Researcher: The target is ubiquitin-conjugating enzyme E2 S, with this sequence: MNSMSNVENLSPQIIRRVSKELQDLTKTPPEGIHVCINEEDITDVQAIIDGPAGTPYSNGYFKVKLLLSKNFPSVPPKAFFLTKIFHPNVDTKNGEICVNTLKKDWNPDLGIKHILLTIKCLLIVPNPESALNEEAGKLLLEHYDDYSRRATMMTEIHAQASKCSKLGYKSSESRQSNIENQHSGNTSQGHAGSTSSSSVSGSDSRQSRIIQHQKESCRCY

The starting minibinder is: DREIERMVRDFLDRNDGVDDDDELYELFVREYRGSTRFFYLLKRYDEMIEDWRRRQGLRRGRR

Predicted structure:
């Protein structure tokens, strides 16, 4: 079951641009982003994004798809979460991602890496002003604990490594990209990485610095 | 994959007379864009083209 290939509709120079971008993403992937190549349809770009630490998406693995149309790069790609997610900027029915970079702020010179980093940043700093999921947007603004609980629950249900792929399952097991999940298992103490080895304030301070650093890295996206 | 490398090398050797890099790439795309291995052919082309051009220059430099 293949979406229609668009490769015949793109100029060779655009094909080379996309091919080189995918090669570079494979060689030197951004942290927490793992591109998956559709060998037959280079315009069908997929990637797995690790849920960023300190967010309700932590320990999750989210598959995203960029669909490059025949008018690319004049027309931005469409982007979709293929993994179910509770997020203000993601359409609940089809997973489409709403972000200004792919709409009003689209620039034909933007690359696939930039787009994937923008999506990762949307997991770190959701935008309630562009809510495709009005319930998630409202909870984010008005009842954050409820938003976080719903997003965490959806992550636990739908975004486990086994849901992404058999190979992703193996990669996650050998990768330990986020270790909080792996808690040593000596005792189930119901922690989410908070302070099991340090005082509560120490652990909270380090987690807060991690989130703040991630947010500052996202200012350009 | 040895088959992909052979395909790229055969293509480049058949098109030794094409000096414009953009034109050569366009020819490659047109020949292989229907392939189920298209991405790997493009990747291998990019890996091989610089060395192939250097060897092309040496062959022509022998006068």
């Amino acid at each position: 079951m293949n979406s229609m290939s668009n490769v015949e509709n793109l100029s060779p120079q655009i094909i080379r641009r996309v091919s080189k971008e995918l090669q570079d993403l494979t060689k030197t992937p951004p942290e927490g982003i793992h591109v998956c190549i559709n060998e037959e349809d280079i315009t069908d770009v997929q990637a797995i994004i690790d849920g960023p630490a300190g967010t309700p998406y932590s320990n999750g693995y989210f598959k995203v798809k960029l669909l490059l149309s025949k008018n690319f790069p004049s027309v931005p790609p469409k982007a979709f979460f293929l993994t179910k997610i509770f997020h203000p900027n993601v359409d609940t029915k089809n997973g489409e991602i709403c972000v200004n970079t792919l709409k009003k702020d689209w620039n034909p010179d933007l690359g696939i890496k930039h787009i994937l980093l923008t999506i990762k940043c949307l997991l770190i700093v959701p935008n309630p002003e562009s809510a495709l999921n009005e319930e998630a947007g409202k909870l984010l603004l008005e009842h954050y604990d409820d938003y976080s609980r719903r997003a965490t629950m959806m992550t636990e249900i739908h975004a486990q490594a086994s849901k992404c792929s058999k190979l992703g399952y193996k990669s996650s097991e050998s990768r330990q990209s986020n270790i909080e999940n792996q808690h040593s298992g000596n005792t189930s103490q119901g922690h989410a990485g908070s302070t099991s080895s340090s005082s509560v304030s120490g652990s909270d301070s380090r987690q807060s610095r991690i989130i703040q650093h991630q947010k500052e890295s996202c200012r350009c996206y | 994959d040895r088959e992909i490398e052979r395909m790229v090398r055969d293509f480049l050797d058949r098109n030794d007379g094409v000096d414009d890099d953009d034109e050569l790439y366009e020819l490659f795309v047109r020949e292989y864009r229907g392939s189920t291995r298209f991405f790997y052919l493009l990747k291998r082309y990019d890996e091989m083209i610089e060395d192939w051009r250097r060897r092309q220059g040496l062959r022509r430099g022998r006068r």

Modeller: Nothing here is measured in a lab; the structures and the effect of each mutation are computed predictions.

Researcher: The first design carries G61T, at a binder loop glycine with no stable contact to the target. What happens?

Modeller: Predicted binding is essentially unchanged, so the starting sequence remains the baseline. The threonine finds no lasting contact either, which probably explains why the swap matters so little.

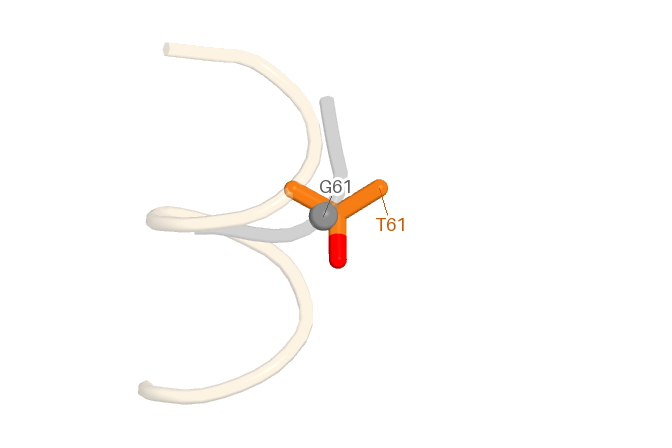
G61T, with the old binder laid onto the new pose, shows the old residue in gray and the new in orange; target residues, blue in close-ups, are too distant to appear. Throughout, dashed lines are the polar contacts of just the one model drawn; the text goes by what most predictions agree on, which may be fewer bonds.

Researcher: Y25, in the binder's second helix, rests against target P12 and R16. What does Y25A do?

Modeller: The modelled interaction gets far weaker, and Y25 stays. The binder can no longer be placed reliably on the target. Alanine probably cannot replace the broad ring that covers the proline and the arginine side chain.

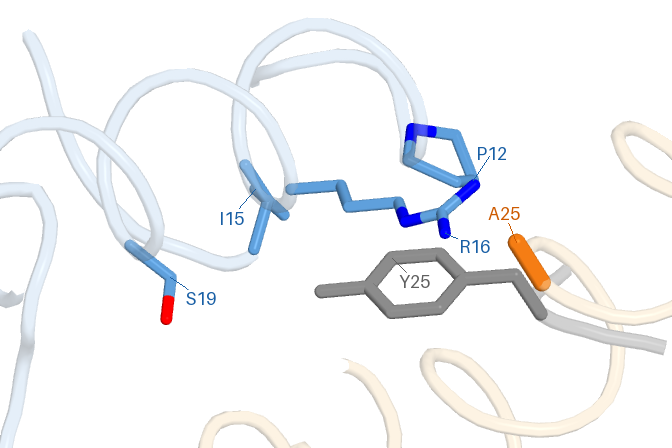
Binder mutation Y25A is shown with target P12, I15, R16 and S19.

Researcher: In the binder's third helix, Y40 lies against target E39. How does Y40F fare?

Modeller: It makes little difference to predicted binding and is not kept. Phenylalanine lies against the same glutamate, suggesting that the tyrosine hydroxyl contributes little.

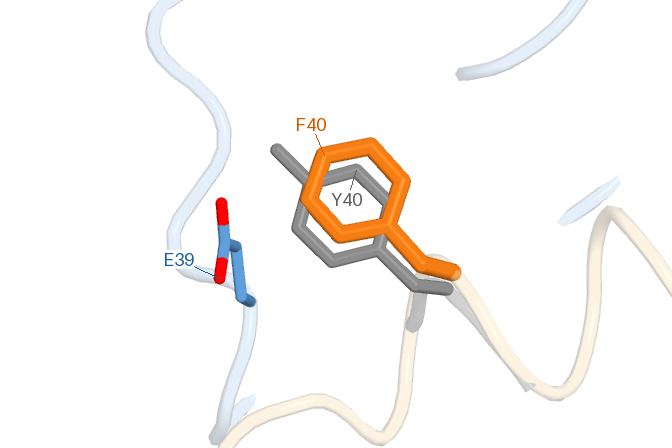
Binder mutation Y40F is shown beside target E39.

Researcher: R44, in that same helix, has no consistent contact with the target. What about R44A?

Modeller: It is predicted to improve binding and becomes the baseline. Alanine has no regular target partner either, and binder T36 loses its packing against target E40. These contacts don't explain the gain.

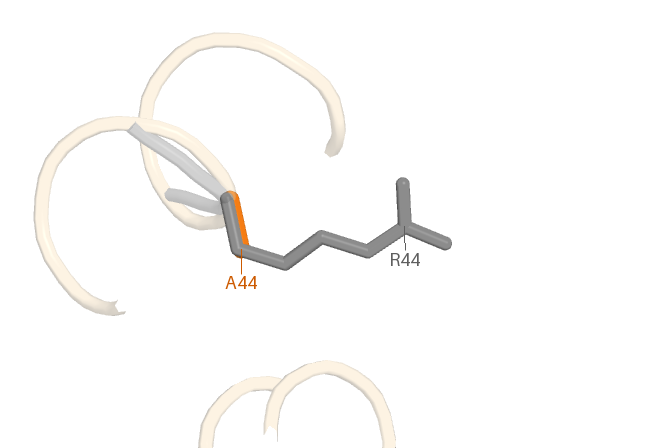
Binder mutation R44A is shown with no target residue near enough to draw.

Researcher: Binder loop residue T36 now only grazes target E39 and E40. What comes of T36S?

Modeller: The modelled interaction weakens, so threonine stays. Serine brushes the same glutamates, while binder F38 gains contact with target V7. Threonine's branched side chain may help shape the loop, but the contacts offer no clear cause.

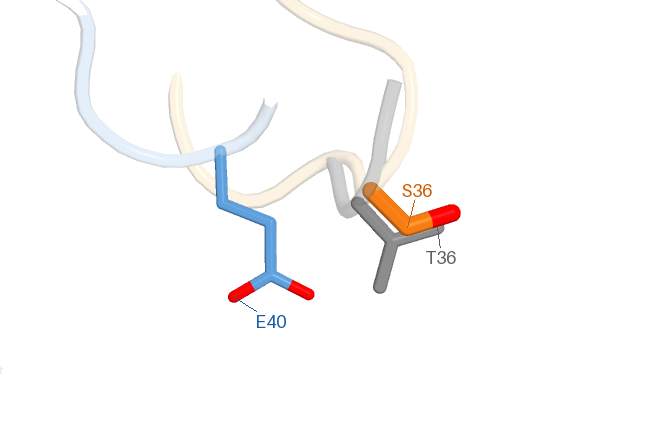
Binder mutation T36S is shown near target E40.

Researcher: Back at binder Y25, whose ring meets target P12 and R16, what is the effect of Y25M?

Modeller: It is predicted to impair binding severely and is dropped. No dependable bound arrangement emerges. Methionine is sizeable and hydrophobic, so this suggests that the site favors something more specific, perhaps a flat, rigid ring.

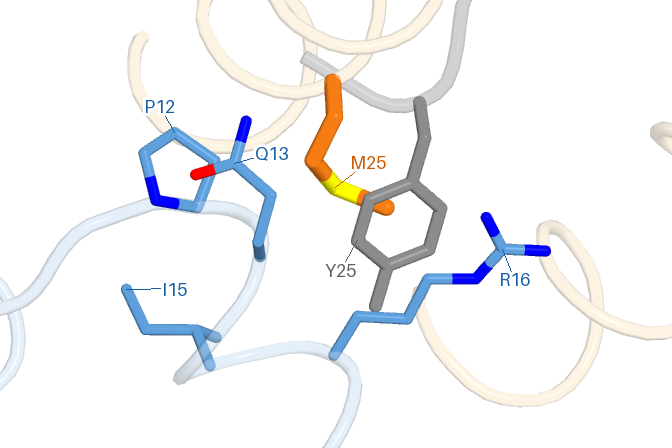
Binder mutation Y25M is shown with target P12, Q13, I15 and R16.

Researcher: F39, in the binder's third helix, nestles among target L22, Q23, I37, E39 and I42, and its backbone hydrogen-bonds to that of target E39. How does F39V turn out?

Modeller: Predicted binding falls sharply, and the baseline keeps F39. The binder's position becomes uncertain. Valine is probably too short to fill this largely hydrophobic pocket, and its branching near the backbone is also less suited to a helix.

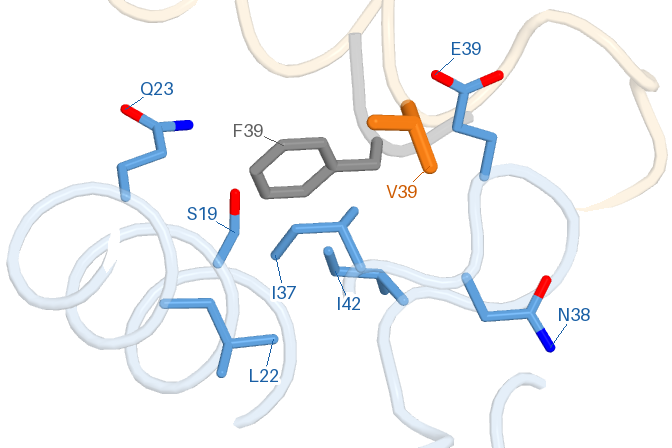
Binder mutation F39V is shown among target S19, L22, Q23, I37, N38, E39 and I42.

Researcher: And F39L, replacing the phenylalanine in that same target pocket with leucine?

Modeller: Here too the modelled interaction is much weaker, with no trustworthy placement of the binder, so the baseline stands. Leucine is hydrophobic and comfortable in helices, which points to the size and shape of the aromatic ring as the missing ingredient.

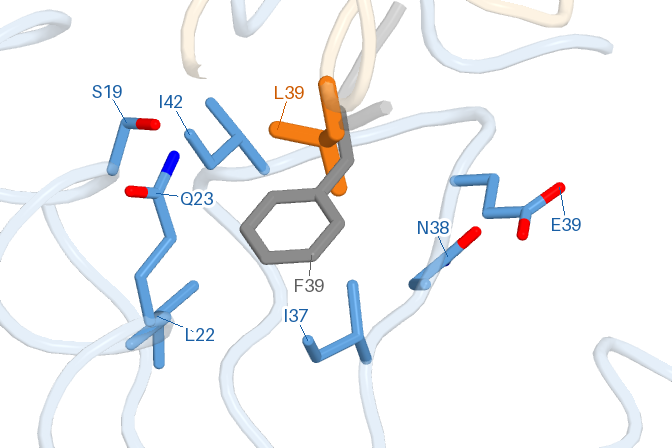
Binder mutation F39L is shown among target S19, L22, Q23, I37, N38, E39 and I42.

Researcher: E26, in the binder's second helix, touches target P12. What does the design with E26A show?

Modeller: The modelled interaction gets stronger, and E26A joins R44A in the baseline. Alanine still touches target P12. A methyl group plausibly suits the nonpolar proline ring better than a glutamate, whose charge the proline cannot complement.

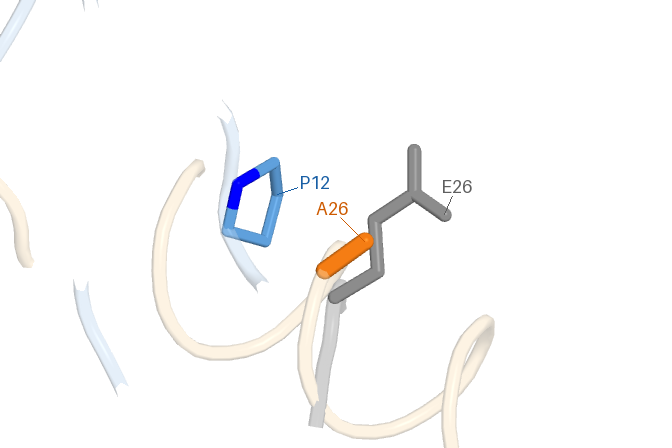
Binder mutation E26A is shown beside target P12.

Researcher: Binder Y40 still leans on target E39. What happens with Y40S?

Modeller: This mutation is predicted to improve binding, and it is carried forward. S40 hydrogen-bonds to target E39 through both its backbone and its side chain, and the backbone of binder F39 gains a hydrogen bond to the same residue. The small polar serine likely lets the glutamate settle against the start of the third helix, where exposed backbone NH groups suit a negative charge.

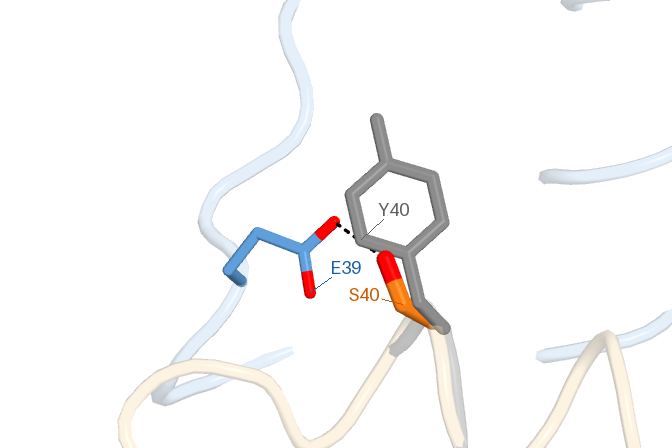
Binder mutation Y40S is shown beside target E39.

Researcher: The baseline now has A26 against target P12. What about A26W?

Modeller: A large loss of predicted binding follows, so alanine is retained. Tryptophan still contacts target P12 but picks up no other partner. Since alanine outperforms both glutamate and tryptophan, there may be room for only a small side chain, though the contacts alone don't show that.

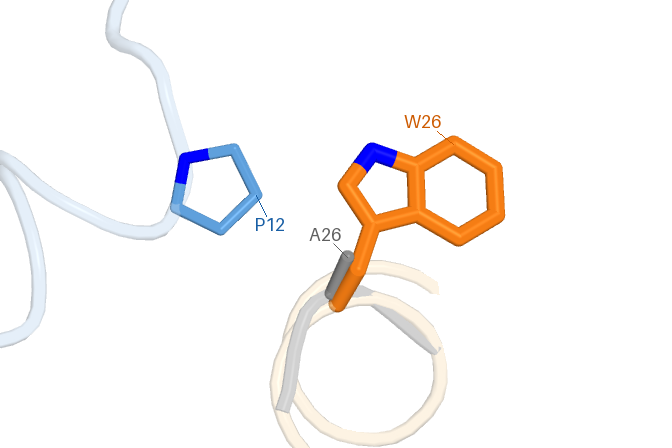
Binder mutation A26W is shown beside target P12.

Researcher: One turn along the second helix, binder V29 meets target P12 and I15. How does V29W do?

Modeller: It is predicted to impair binding, and valine stays. Tryptophan keeps target P12 but loses target I15. Binder A26, R33 and F38 also lose their packing against target P12, E8 and V7, respectively.

Other contacts appear: binder Y25 hydrogen-bonds to the backbone of target P12, binder F38 reaches target I42, and binder L42 meets target R16. The bulky ring seems to shift the binder into a different fit whose gains don't cover the losses.

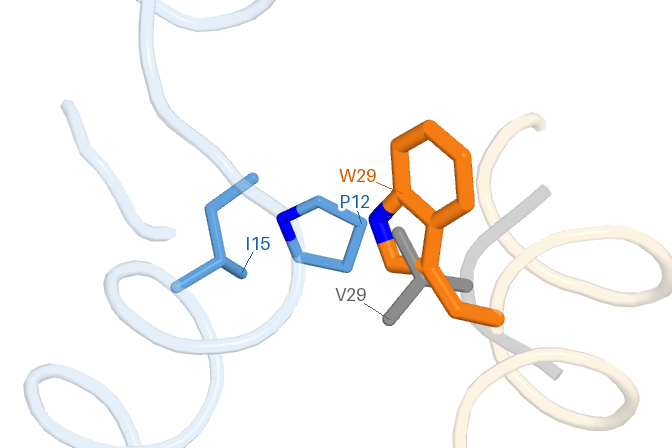
Binder mutation V29W is shown with target P12 and I15.

Researcher: Binder S40 hydrogen-bonds to target E39. What results from S40F?

Modeller: The modelled interaction gets weaker, so serine remains. Phenylalanine simply rests against the glutamate, and the hydrogen bonds that came with serine disappear, including the added one from binder F39. Binder F38 trades target V7 for target E40. Tyrosine and phenylalanine behave alike here, so ring packing appears to be worth less than those polar contacts.

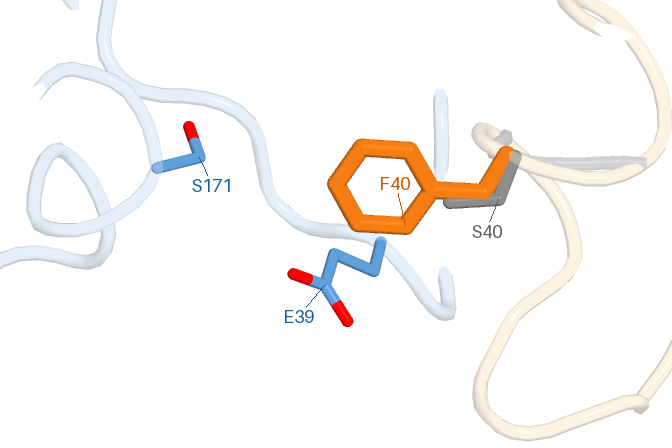
Binder mutation S40F is shown with target E39 and S171.

Researcher: Binder F39 still occupies the pocket lined by target L22, I37 and I42, with its backbone bonded to target E39. What does F39R do?

Modeller: It is predicted to impair binding greatly and is discarded. The bound arrangement is too uncertain to read contacts from. Despite the nearby glutamate, arginine would probably bring a charge among hydrophobic side chains while giving up the ring's fit.

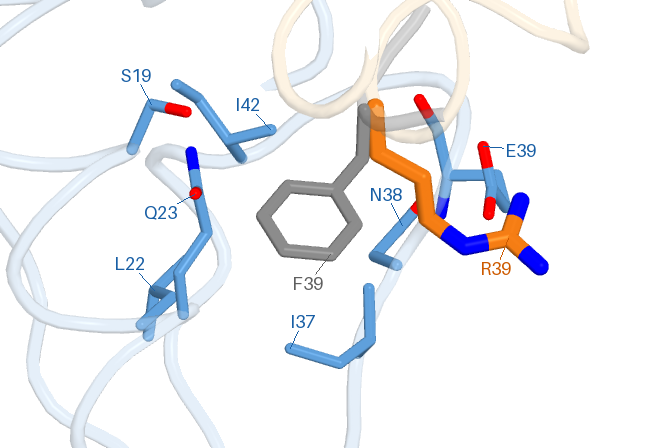
Binder mutation F39R, with the variant laid onto the earlier design's pose, is shown among target S19, L22, Q23, I37, N38, E39 and I42.

Researcher: With A26 and S40 now in place and F39 in that same pocket, how does F39L fare?

Modeller: The modelled interaction is again far weaker, and phenylalanine stays. This time the contacts can be read: leucine touches target S19, I37, E39 and I42 and keeps a backbone hydrogen bond to target E39, but misses target L22 and Q23. Neither it nor binder F38 retains a bond to the backbone of target E39. Binder F38 also loses target V7, and binder D46 loses target K20. Leucine apparently fills only part of the pocket, loosening the surrounding interface.

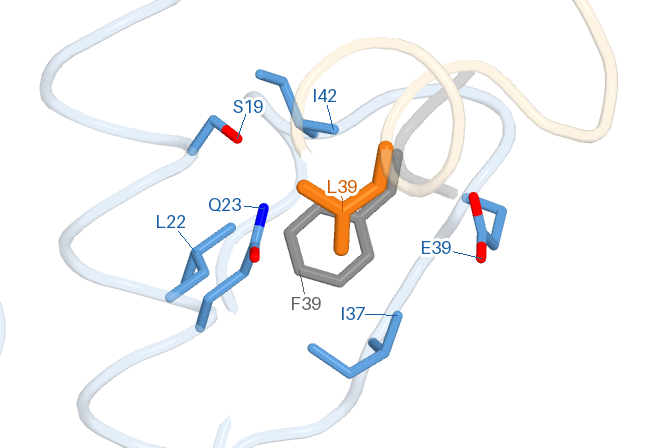
Binder mutation F39L is shown among target S19, L22, Q23, I37, E39 and I42.

Researcher: Binder Y25 still covers target P12 and R16. What happens when Y25D puts a negative charge there?

Modeller: Predicted binding drops steeply, leaving the baseline as it is. Aspartate contacts target R16 and forms a salt bridge with it, and binder Y45 also reaches that arginine, but position 25 loses target P12. As with alanine and methionine, the likely cost is the missing ring, which a salt bridge doesn't repay.

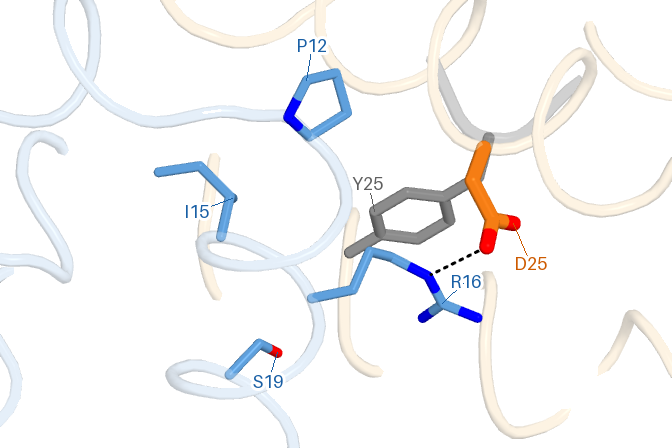
Binder mutation Y25D is shown with target P12, I15, R16 and S19.

Researcher: Which design comes out best overall?

Modeller: The one combining E26A, Y40S and R44A, which has a confidently modelled interface and is predicted to bind far better than the start. Its sequence is: DREIERMVRDFLDRNDGVDDDDELYALFVREYRGSTRFFSLLKAYDEMIEDWRRRQGLRRGRR

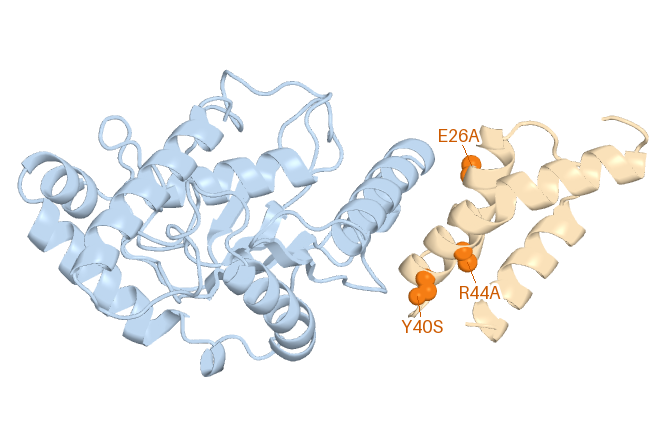
The whole final complex is shown with the target in pale blue, the binder in pale orange and the side chains from E26A, Y40S and R44A as orange spheres.

Researcher: So what does this target want from a binder?

Modeller: The predictions favor aromatic anchors at binder positions 25 and 39: tyrosine across target P12 and R16, and phenylalanine in the pocket formed by target L22, Q23, I37, E39 and I42. Beside these they favor compact residues, with alanine at 26 against target P12, valine at 29 against target P12 and I15, and serine at 40 to hydrogen-bond with target E39. Binder T36 and A44 are also preferred, for reasons the contacts leave open.

The modelled interface further includes binder R33 against target V7 and E8, binder F38 against target V7 and I15, and a salt bridge from binder D46 to target R16, although no mutation tests these positions.

The predictions argue against bulky rings at binder positions 26, 29 and 40, and strongly against exchanging either aromatic anchor for an aliphatic or charged residue, even when an opposite charge lies close by on the target.